The binder covers a surface of strands and loops, edged by a helix, on a cyclic nucleotide-binding domain-containing protein from Leptothrix ochracea. It is a nanobody, and it reaches this surface with its three CDR loops and part of its framework. All structures and binding outcomes here are computed, not measured.

Target sequence: MSAMNYENLMHVVQSLNTEDAFRIRIDHFQWRTLANYISPQDFRAGDHLILEGDRDRTVYFLEQGSVQLYPGVSNPGGRVMVLRPGAVLGEIGLFRDGPQVVNAEAMTPVVAWALRLPRFEEMVLRAPALAVEVMRAAGGVVVARARASLHRQGSSGPSMTVY

Starting nanobody: QVQLQESGGGLVQPGGSLRLSCAASGRIRSDDFISWFRQAPGKEREFVAVADGRINRTFYADSVQGRFTVSRDDAKNTVYLQMNSLKPEDTAVYYCAIYRPTSPIGADVYWGQGTQVTVSA

A model of the two together, with the target as the first chain:
């Protein structure tokens, strides 16, 4: 049942062309396999997918809606990152244990697919080639967002500092 | 560089109505996200409503669904929040915000100064 529902997610992931896109190159069989490890979750506008300080290492794949990323207790204004369908968030959780460094807040109703860390660990055991490709694609997102953070110099003092 | 100023707040009895205005100092663009938030004393700022200009849709927090309506008048560079059937739980400072896309993955966020709404029985 969940395998049939993933097709819109696959479409938006493959269609997103931003610098921080999750560039996973897998065939349709591997997508079906990936779908067994992820679960759709609904968020209402204003809900947080990620709270700064939490140690939850869940990765989310955005199917519908928009999500803002910002540090601190609440959005302070200034420049923020806004994620569109196809984007991934929480990707750093695949690479390190530690508190979340940003908030991820739904700007609209959101459908996102959760890859919880225990499920990813099962993927490493049962489908290692897929797990490697997931990590490679997530690493690309990490690098793109780190570059964007470094290149925010020269703007008039944005309040957001870290992704 | 958009400056935002809310107005129209005040004291109202339960069941009453208010219409908040948010005047922008510059043009409101068709692809702007326009949001209303509120903050009660001692609480975090919470989402109330959003107008997503990219898809021309509006969305509301469950607590206000059916009672509040967002609208915009681009000719006047003004956003409105119509608040009906007000409850004491709606008491808060109300803020408007504009999220203006600047790149495929970035936006500038502009906040208003806030206007007080008090609903007292």
């Amino acid at each position: 049942m969940s395998a049939m529902n993933y097709e819109n997610l696959m479409h938006v992931v493959q269609s997103l062309n931003t610098e921080d896109a999750f560039r996973i190159r897998i065939d349709h069989f591997q997508w079906r396999t990936l779908a067994n490890y992820i679960s759709p979750q609904d968020f209402r506008a204003g809900d947080h997918l990620i709270l700064e300080g939490d140690r939850d290492r869940t990765v989310y794949f955005l199917e519908q809606g928009s999500v803002q990323l910002y540090p601190g207790v609440s959005n302070p204004g200034g420049r923020v990152m806004v994620l569109r369908p196809g984007a991934v968030l929480g990707e750093i959780g695949l690479f390190r244990d530690g508190p979340q460094v940003v908030n991820a807040e739904a700007m609209t109703p959101v459908v996102a697919w959760a890859l919880r860390l225990p499920r990813f660990e099962e993927m490493v055991l049962r489908a290692p080639a897929l797990a490697v490709e997931v990590m490679r694609a997530a690493g690309g997102v990490v690098v793109a967002r780190a570059r964007a953070s470094l290149h925010r110099q020269g703007s008039s003092g944005p309040s957001m500092t870290v992704y | 560089q958009v400056q935002l100023q809310e107005s129209g707040g005040g004291l109202v009895q339960p069941g009453g109505s208010l219409r908040l205005s948010c005047a922008a100092s510059g043009r409101i663009r068709s692809d702007d996200f326009i949001s209303w938030f509120r903050q009660a004393p001692g609480k975090e700022r919470e989402f109330v409503a959003v107008a997503d200009g990219r898809i021309n849709r509006t969305f509301y927090a469950d607590s206000v669904q059916g009672r509040f309506t967002v609208s915009r008048d681009d000719a006047k560079n003004t956003v409105y929040l119509q608040m009906n059937s007000l409850k004491p739980e709606d008491t808060a400072v109300y803020y408007c915000a504009i999220y203006r896309p600047t790149s495929p993955i970035g936006a500038d966020v502009y906040w208003g100064q806030g206007t007080q709404v008090t609903v007292s029985a």

Residues are numbered sequentially along each chain, not by an antibody scheme. Each step mutates the current lead, the best nanobody so far.

How does Y99W compare with the starting design in affinity? It is predicted to fall far short. In CDR3, Y99 hydrogen-bonds to target Q68 and N75 and rests against M107. With tryptophan, no reliable complex emerges, perhaps because the ring is larger and lacks the hydroxyl.

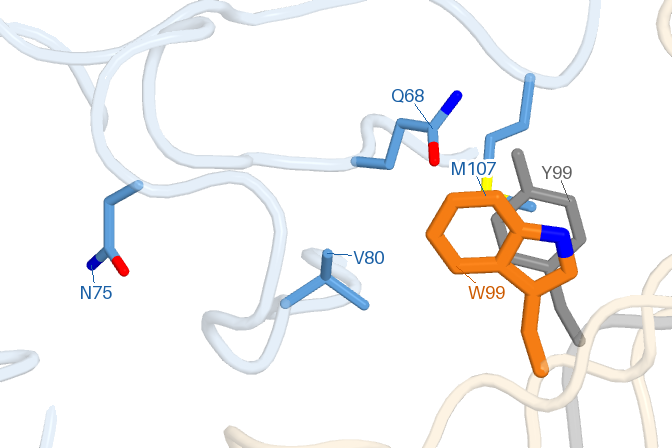
Y99W is shown with the old side chain gray, the new one orange, and target Q68, N75, V80 and M107 blue. Only one of the repeated predictions is pictured each time, with dashes for its possible hydrogen bonds; the discussion ignores those that don't recur across predictions.

Do D108E and V109T in CDR3 bring stronger binding? No, predicted binding weakens sharply. D108 only grazes target G78 and R79, while V109 lies against G77 and V80 and pairs backbones with G78. The variant's placement is uncertain, and either mutation could be responsible.

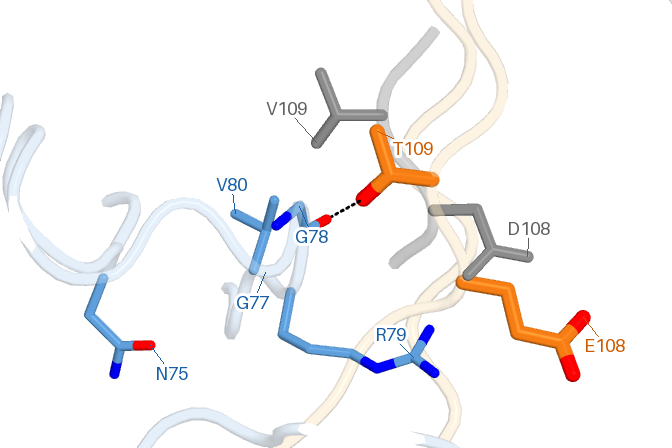
D108E and V109T appear beside target G77, G78, R79 and V80.

Would F33M with F59W be a gain or a loss? A large predicted loss. F33 in CDR1 contacts target S66 and M107, and F59 in CDR2 covers T108 and P109. Both replacements are hydrophobic, yet no convincing fit remains, suggesting that shape matters at one site or both.

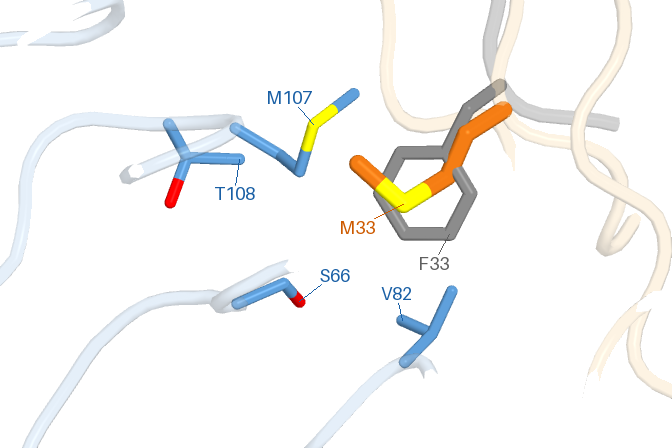
F33M is drawn with target S66, V82, M107 and T108.

Is Y99K with D108N harmful or helpful to the complex? Very harmful, as modelled, leaving no dependable arrangement. Lysine removes the ring that meets target Q68 and M107, and asparagine removes a negative charge near target R79. Their effects cannot be separated.

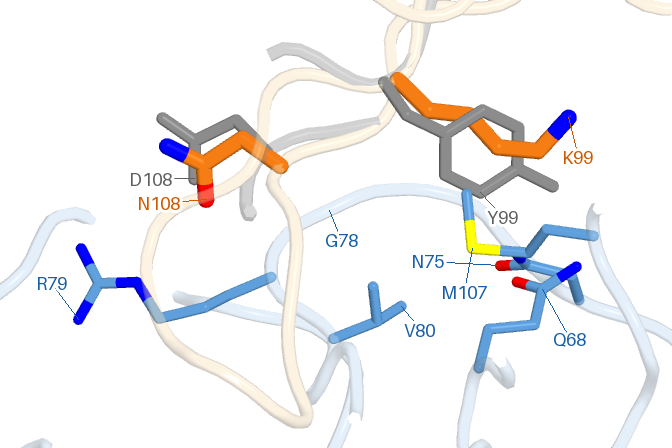
Y99K and D108N are overlaid on the earlier pose, near target Q68, N75, R79 and M107.

How does R54E with V109N compare with the current lead? Predicted affinity is about the same, so neither is kept. In CDR2, glutamate turns a like-charge encounter with target R84 into a salt bridge. N109 keeps the backbone bond to target G78 but loses the packing against G77 and V80. These effects may cancel, though contacts elsewhere also change.

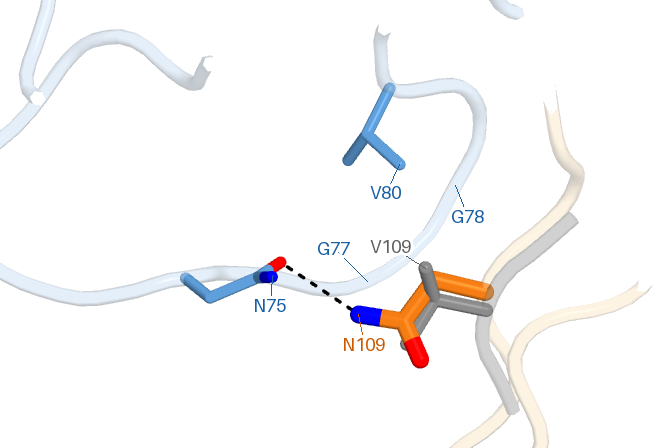
V109N sits beside target N75, G77, G78 and V80.

Does P104E strengthen binding? Yes, stronger binding is predicted, and this variant becomes the current lead. The CDR3 proline only brushes target T18, V82 and R84, whereas glutamate settles against T18. It forms no salt bridge, so closer packing or a freer backbone may explain the gain.

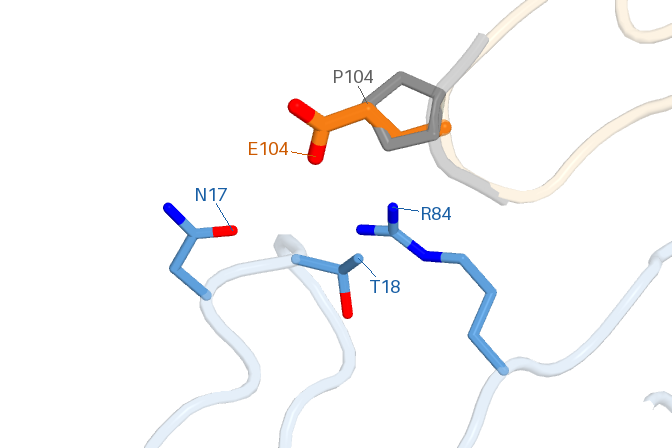
P104E is shown with target N17, T18 and R84.

Would V50F with R54T in CDR2 be a gain or a loss? A predicted loss. V50 touches target T108, and phenylalanine also reaches S66 and M107, while T54 hydrogen-bonds to target R84. However, the binder shifts, moving its F33 from target S66 and M107 to V82 and R84. The new ring may be crowding F33 out.

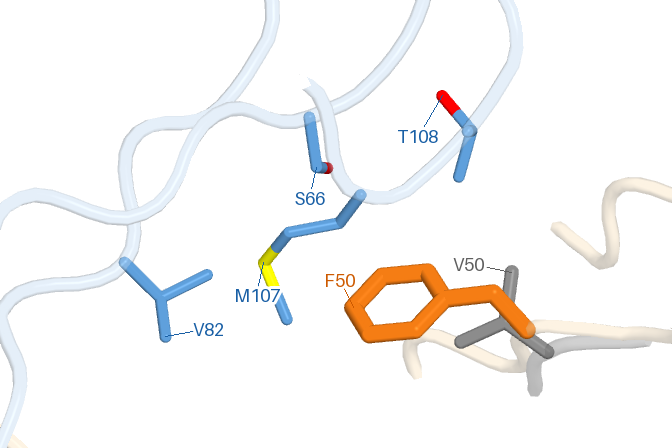
V50F appears near target S66, M107 and T108, with the old binder overlaid on the new pose.

Is I105V with V109T harmful or helpful? Very harmful in the prediction, with no trustworthy placement. I105 in CDR3 nestles against target T18, D20 and M81 and pairs backbones with V82. Valine may underfill that site, or threonine may be too polar beside target V80.

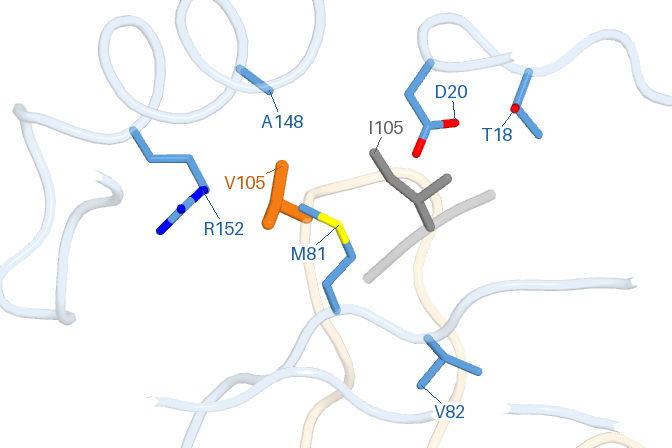
I105V is overlaid on the earlier pose among target T18, D20, M81 and V82.

How does V50G measure up to the current lead? Its computed affinity falls far short, and no clear binding mode emerges. Glycine removes the side chain resting on target T108 and may also loosen the nanobody's own backbone.

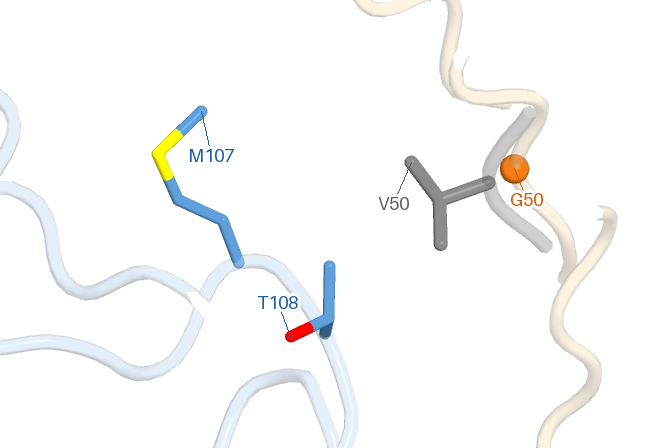
V50G is laid onto the earlier pose beside target M107 and T108.

Do I105F and V109I tighten binding? No, predicted binding is much weaker. F105 reaches further, to target E19, A144, R145 and A148, but loses the backbone bond to V82, and binder E104 leaves target T18. I109 retains valine's contacts. The extra bulk may pry CDR3 out of position.

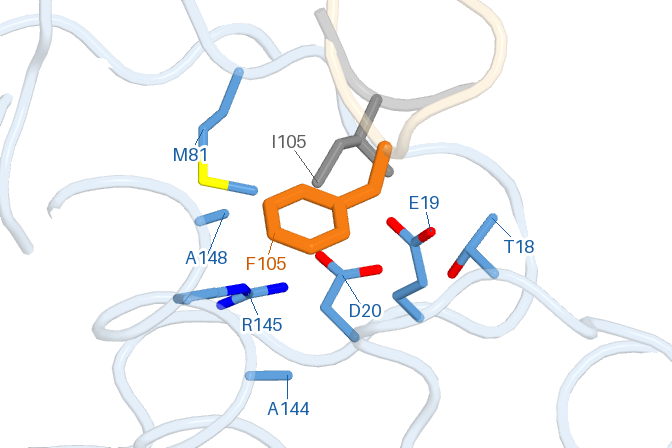
I105F is drawn with target T18, E19, D20, M81, A144, R145 and A148.

Would R57E with G106E be a gain or a loss? A predicted gain, and both join the current lead. G106 skims target V80 and M81, whereas glutamate lies against R79 and R152 and forms a salt bridge with R152. That pairing is a plausible cause, although position 57 in CDR2, without steady contact before or after, could contribute through overall charge.

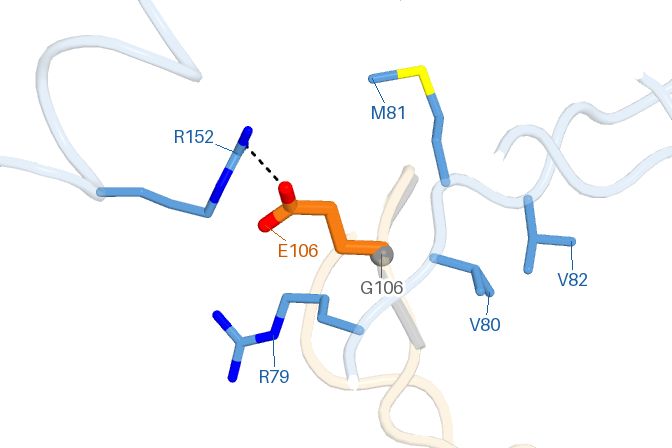
G106E appears with target R79, V80, M81 and R152.

Is D52Y harmful or helpful to the complex? Harmful, as computed. This CDR2 aspartate lightly touches target S66 and T108, and tyrosine finds no lasting partner. The contacts do not explain the decline.

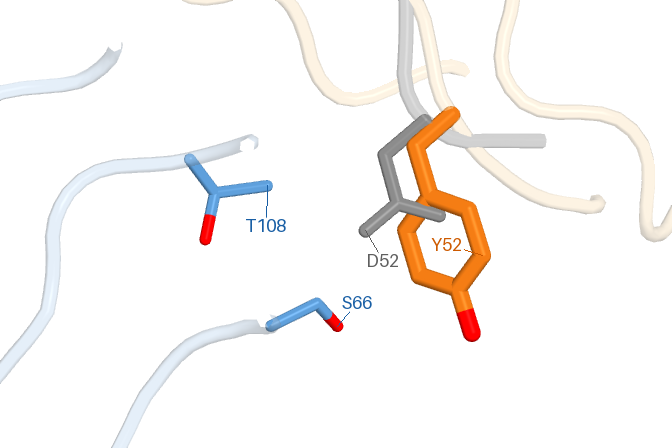
D52Y is shown with target S66 and T108.

How does F59D with D108E compare in affinity? It is predicted to fall far below the current lead. D59 keeps target P109 but loses T108. D108 by now forms a salt bridge with target R79, which the longer glutamate fails to retain, and binder E106 also slips off R79. Either mutation could be costly.

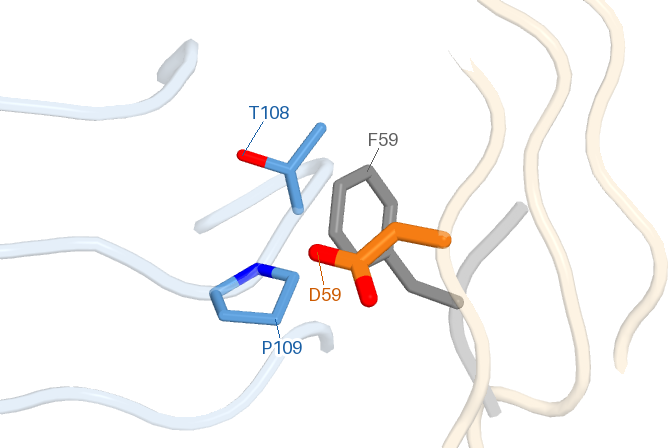
F59D sits beside target T108 and P109.

Does F59Q bring stronger binding? No, modelled binding weakens greatly. Glutamine hardly reaches target T108 and P109, which phenylalanine covers. This single mutation suggests that the patch needs a nonpolar face.

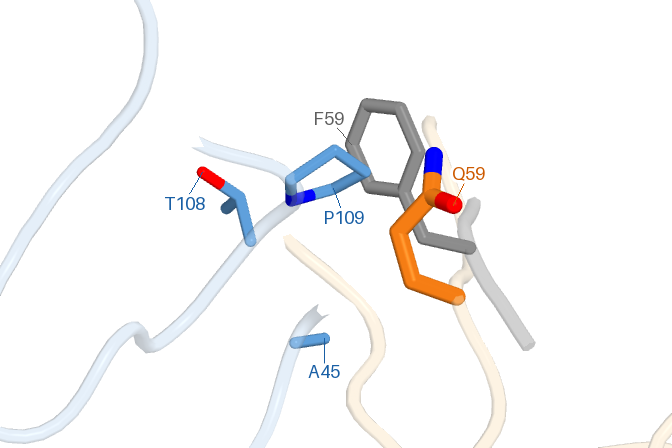
F59Q is drawn with target A45, T108 and P109.

Would D108G be a gain or a loss? A large predicted loss. The salt bridge to target R79 disappears, leaving only faint contact with G78. Both the missing charge pair and a floppier CDR3 may contribute.

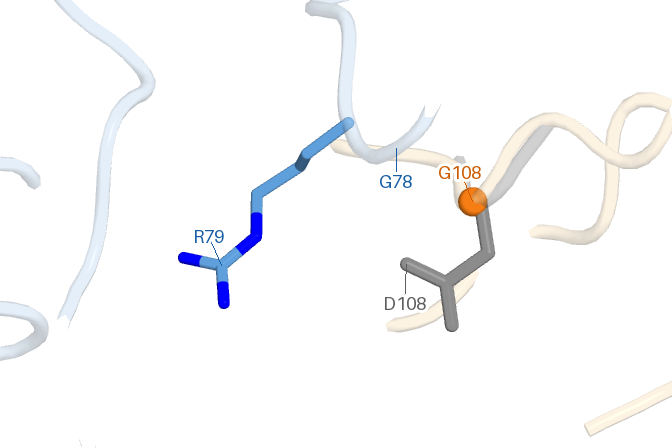
D108G appears beside target G78 and R79.

Is G53L with R54A in CDR2 harmful or helpful? Helpful in the prediction, so both are carried forward. Alanine removes a positive charge beside target R84 and scarcely touches it, while position 53 has no steady contact either way. Binder E104 and W111 gain hydrogen bonds to the target backbone at E19 and P76, respectively. Relief of repulsion may help, but the earlier pairs that replace R54 bring no gain, so the credit is uncertain.

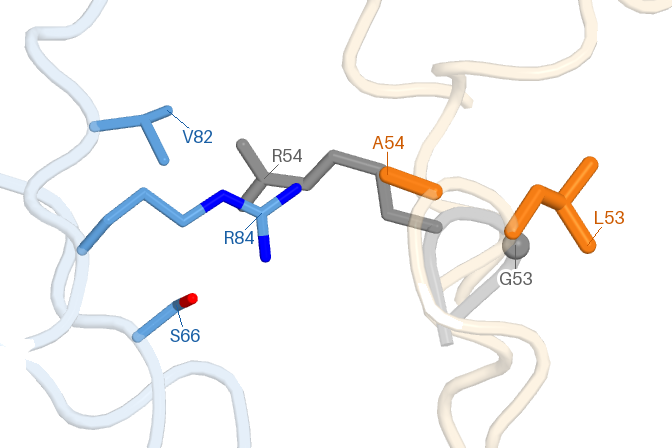
G53L and R54A are shown with target S66, V82 and R84.

How does A54W with F59N compare with the current lead? Its expected affinity is far lower. Tryptophan, like alanine, only grazes target R84. N59 keeps target P109 but loses T108, echoing the other polar replacements there, though W54 may share the blame.

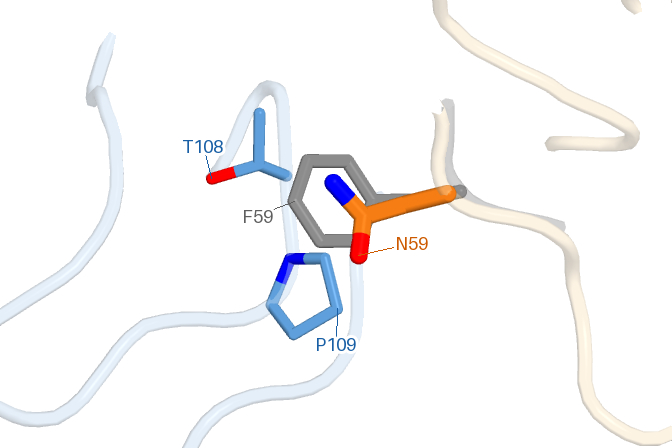
F59N is drawn beside target T108 and P109.

Does F33E strengthen binding? No, predicted binding drops steeply, and no reliable complex remains. F33 now lies against target S66, V82, R84 and M107. Despite the nearby arginine, a carboxylate probably cannot replace a ring on this partly hydrophobic patch.

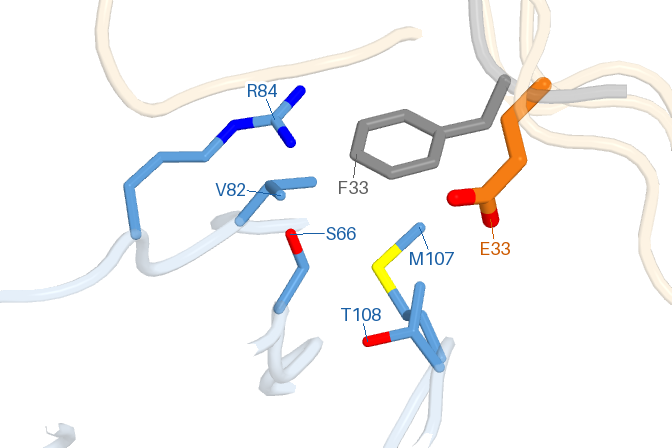
F33E appears among target S66, V82, R84 and M107.

The best design carries G53L, R54A, R57E, P104E and G106E. It is predicted to bind far better than the start, and its interface is modelled with confidence.

Final nanobody: QVQLQESGGGLVQPGGSLRLSCAASGRIRSDDFISWFRQAPGKEREFVAVADLAINETFYADSVQGRFTVSRDDAKNTVYLQMNSLKPEDTAVYYCAIYRPTSEIEADVYWGQGTQVTVSA

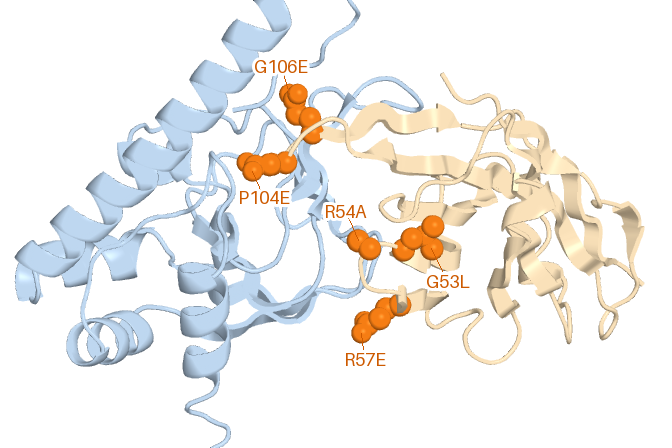
The final complex shows the target in pale blue, the binder in pale orange and the mutated side chains as orange spheres.

For this target, the predictions favor a CDR3 whose I105, A107 and V109 pair backbones with target V82, V80 and G78. Around that core, they favor acidic side chains facing arginines, with E106 at target R152 and D108 at R79, along with E104 against target T18. Y99 supplies a ring and a hydrogen bond to target Q68. Outside CDR3, they favor phenylalanine at 33 over target V82 and M107, phenylalanine at 59 over T108 and P109, and a compact valine at 50. More tentatively, a small neutral residue at 54 suits target R84, which pairs with binder D52 in the final model.

The predictions argue against polar replacements for those phenylalanines, glycine at 50 or 108, and larger side chains at 52 or 99. Resizing I105 or enlarging V50 also looks risky, though that evidence comes from paired mutations. Matching shape and charge while preserving the backbone pairing appears to matter more than touching more of the target.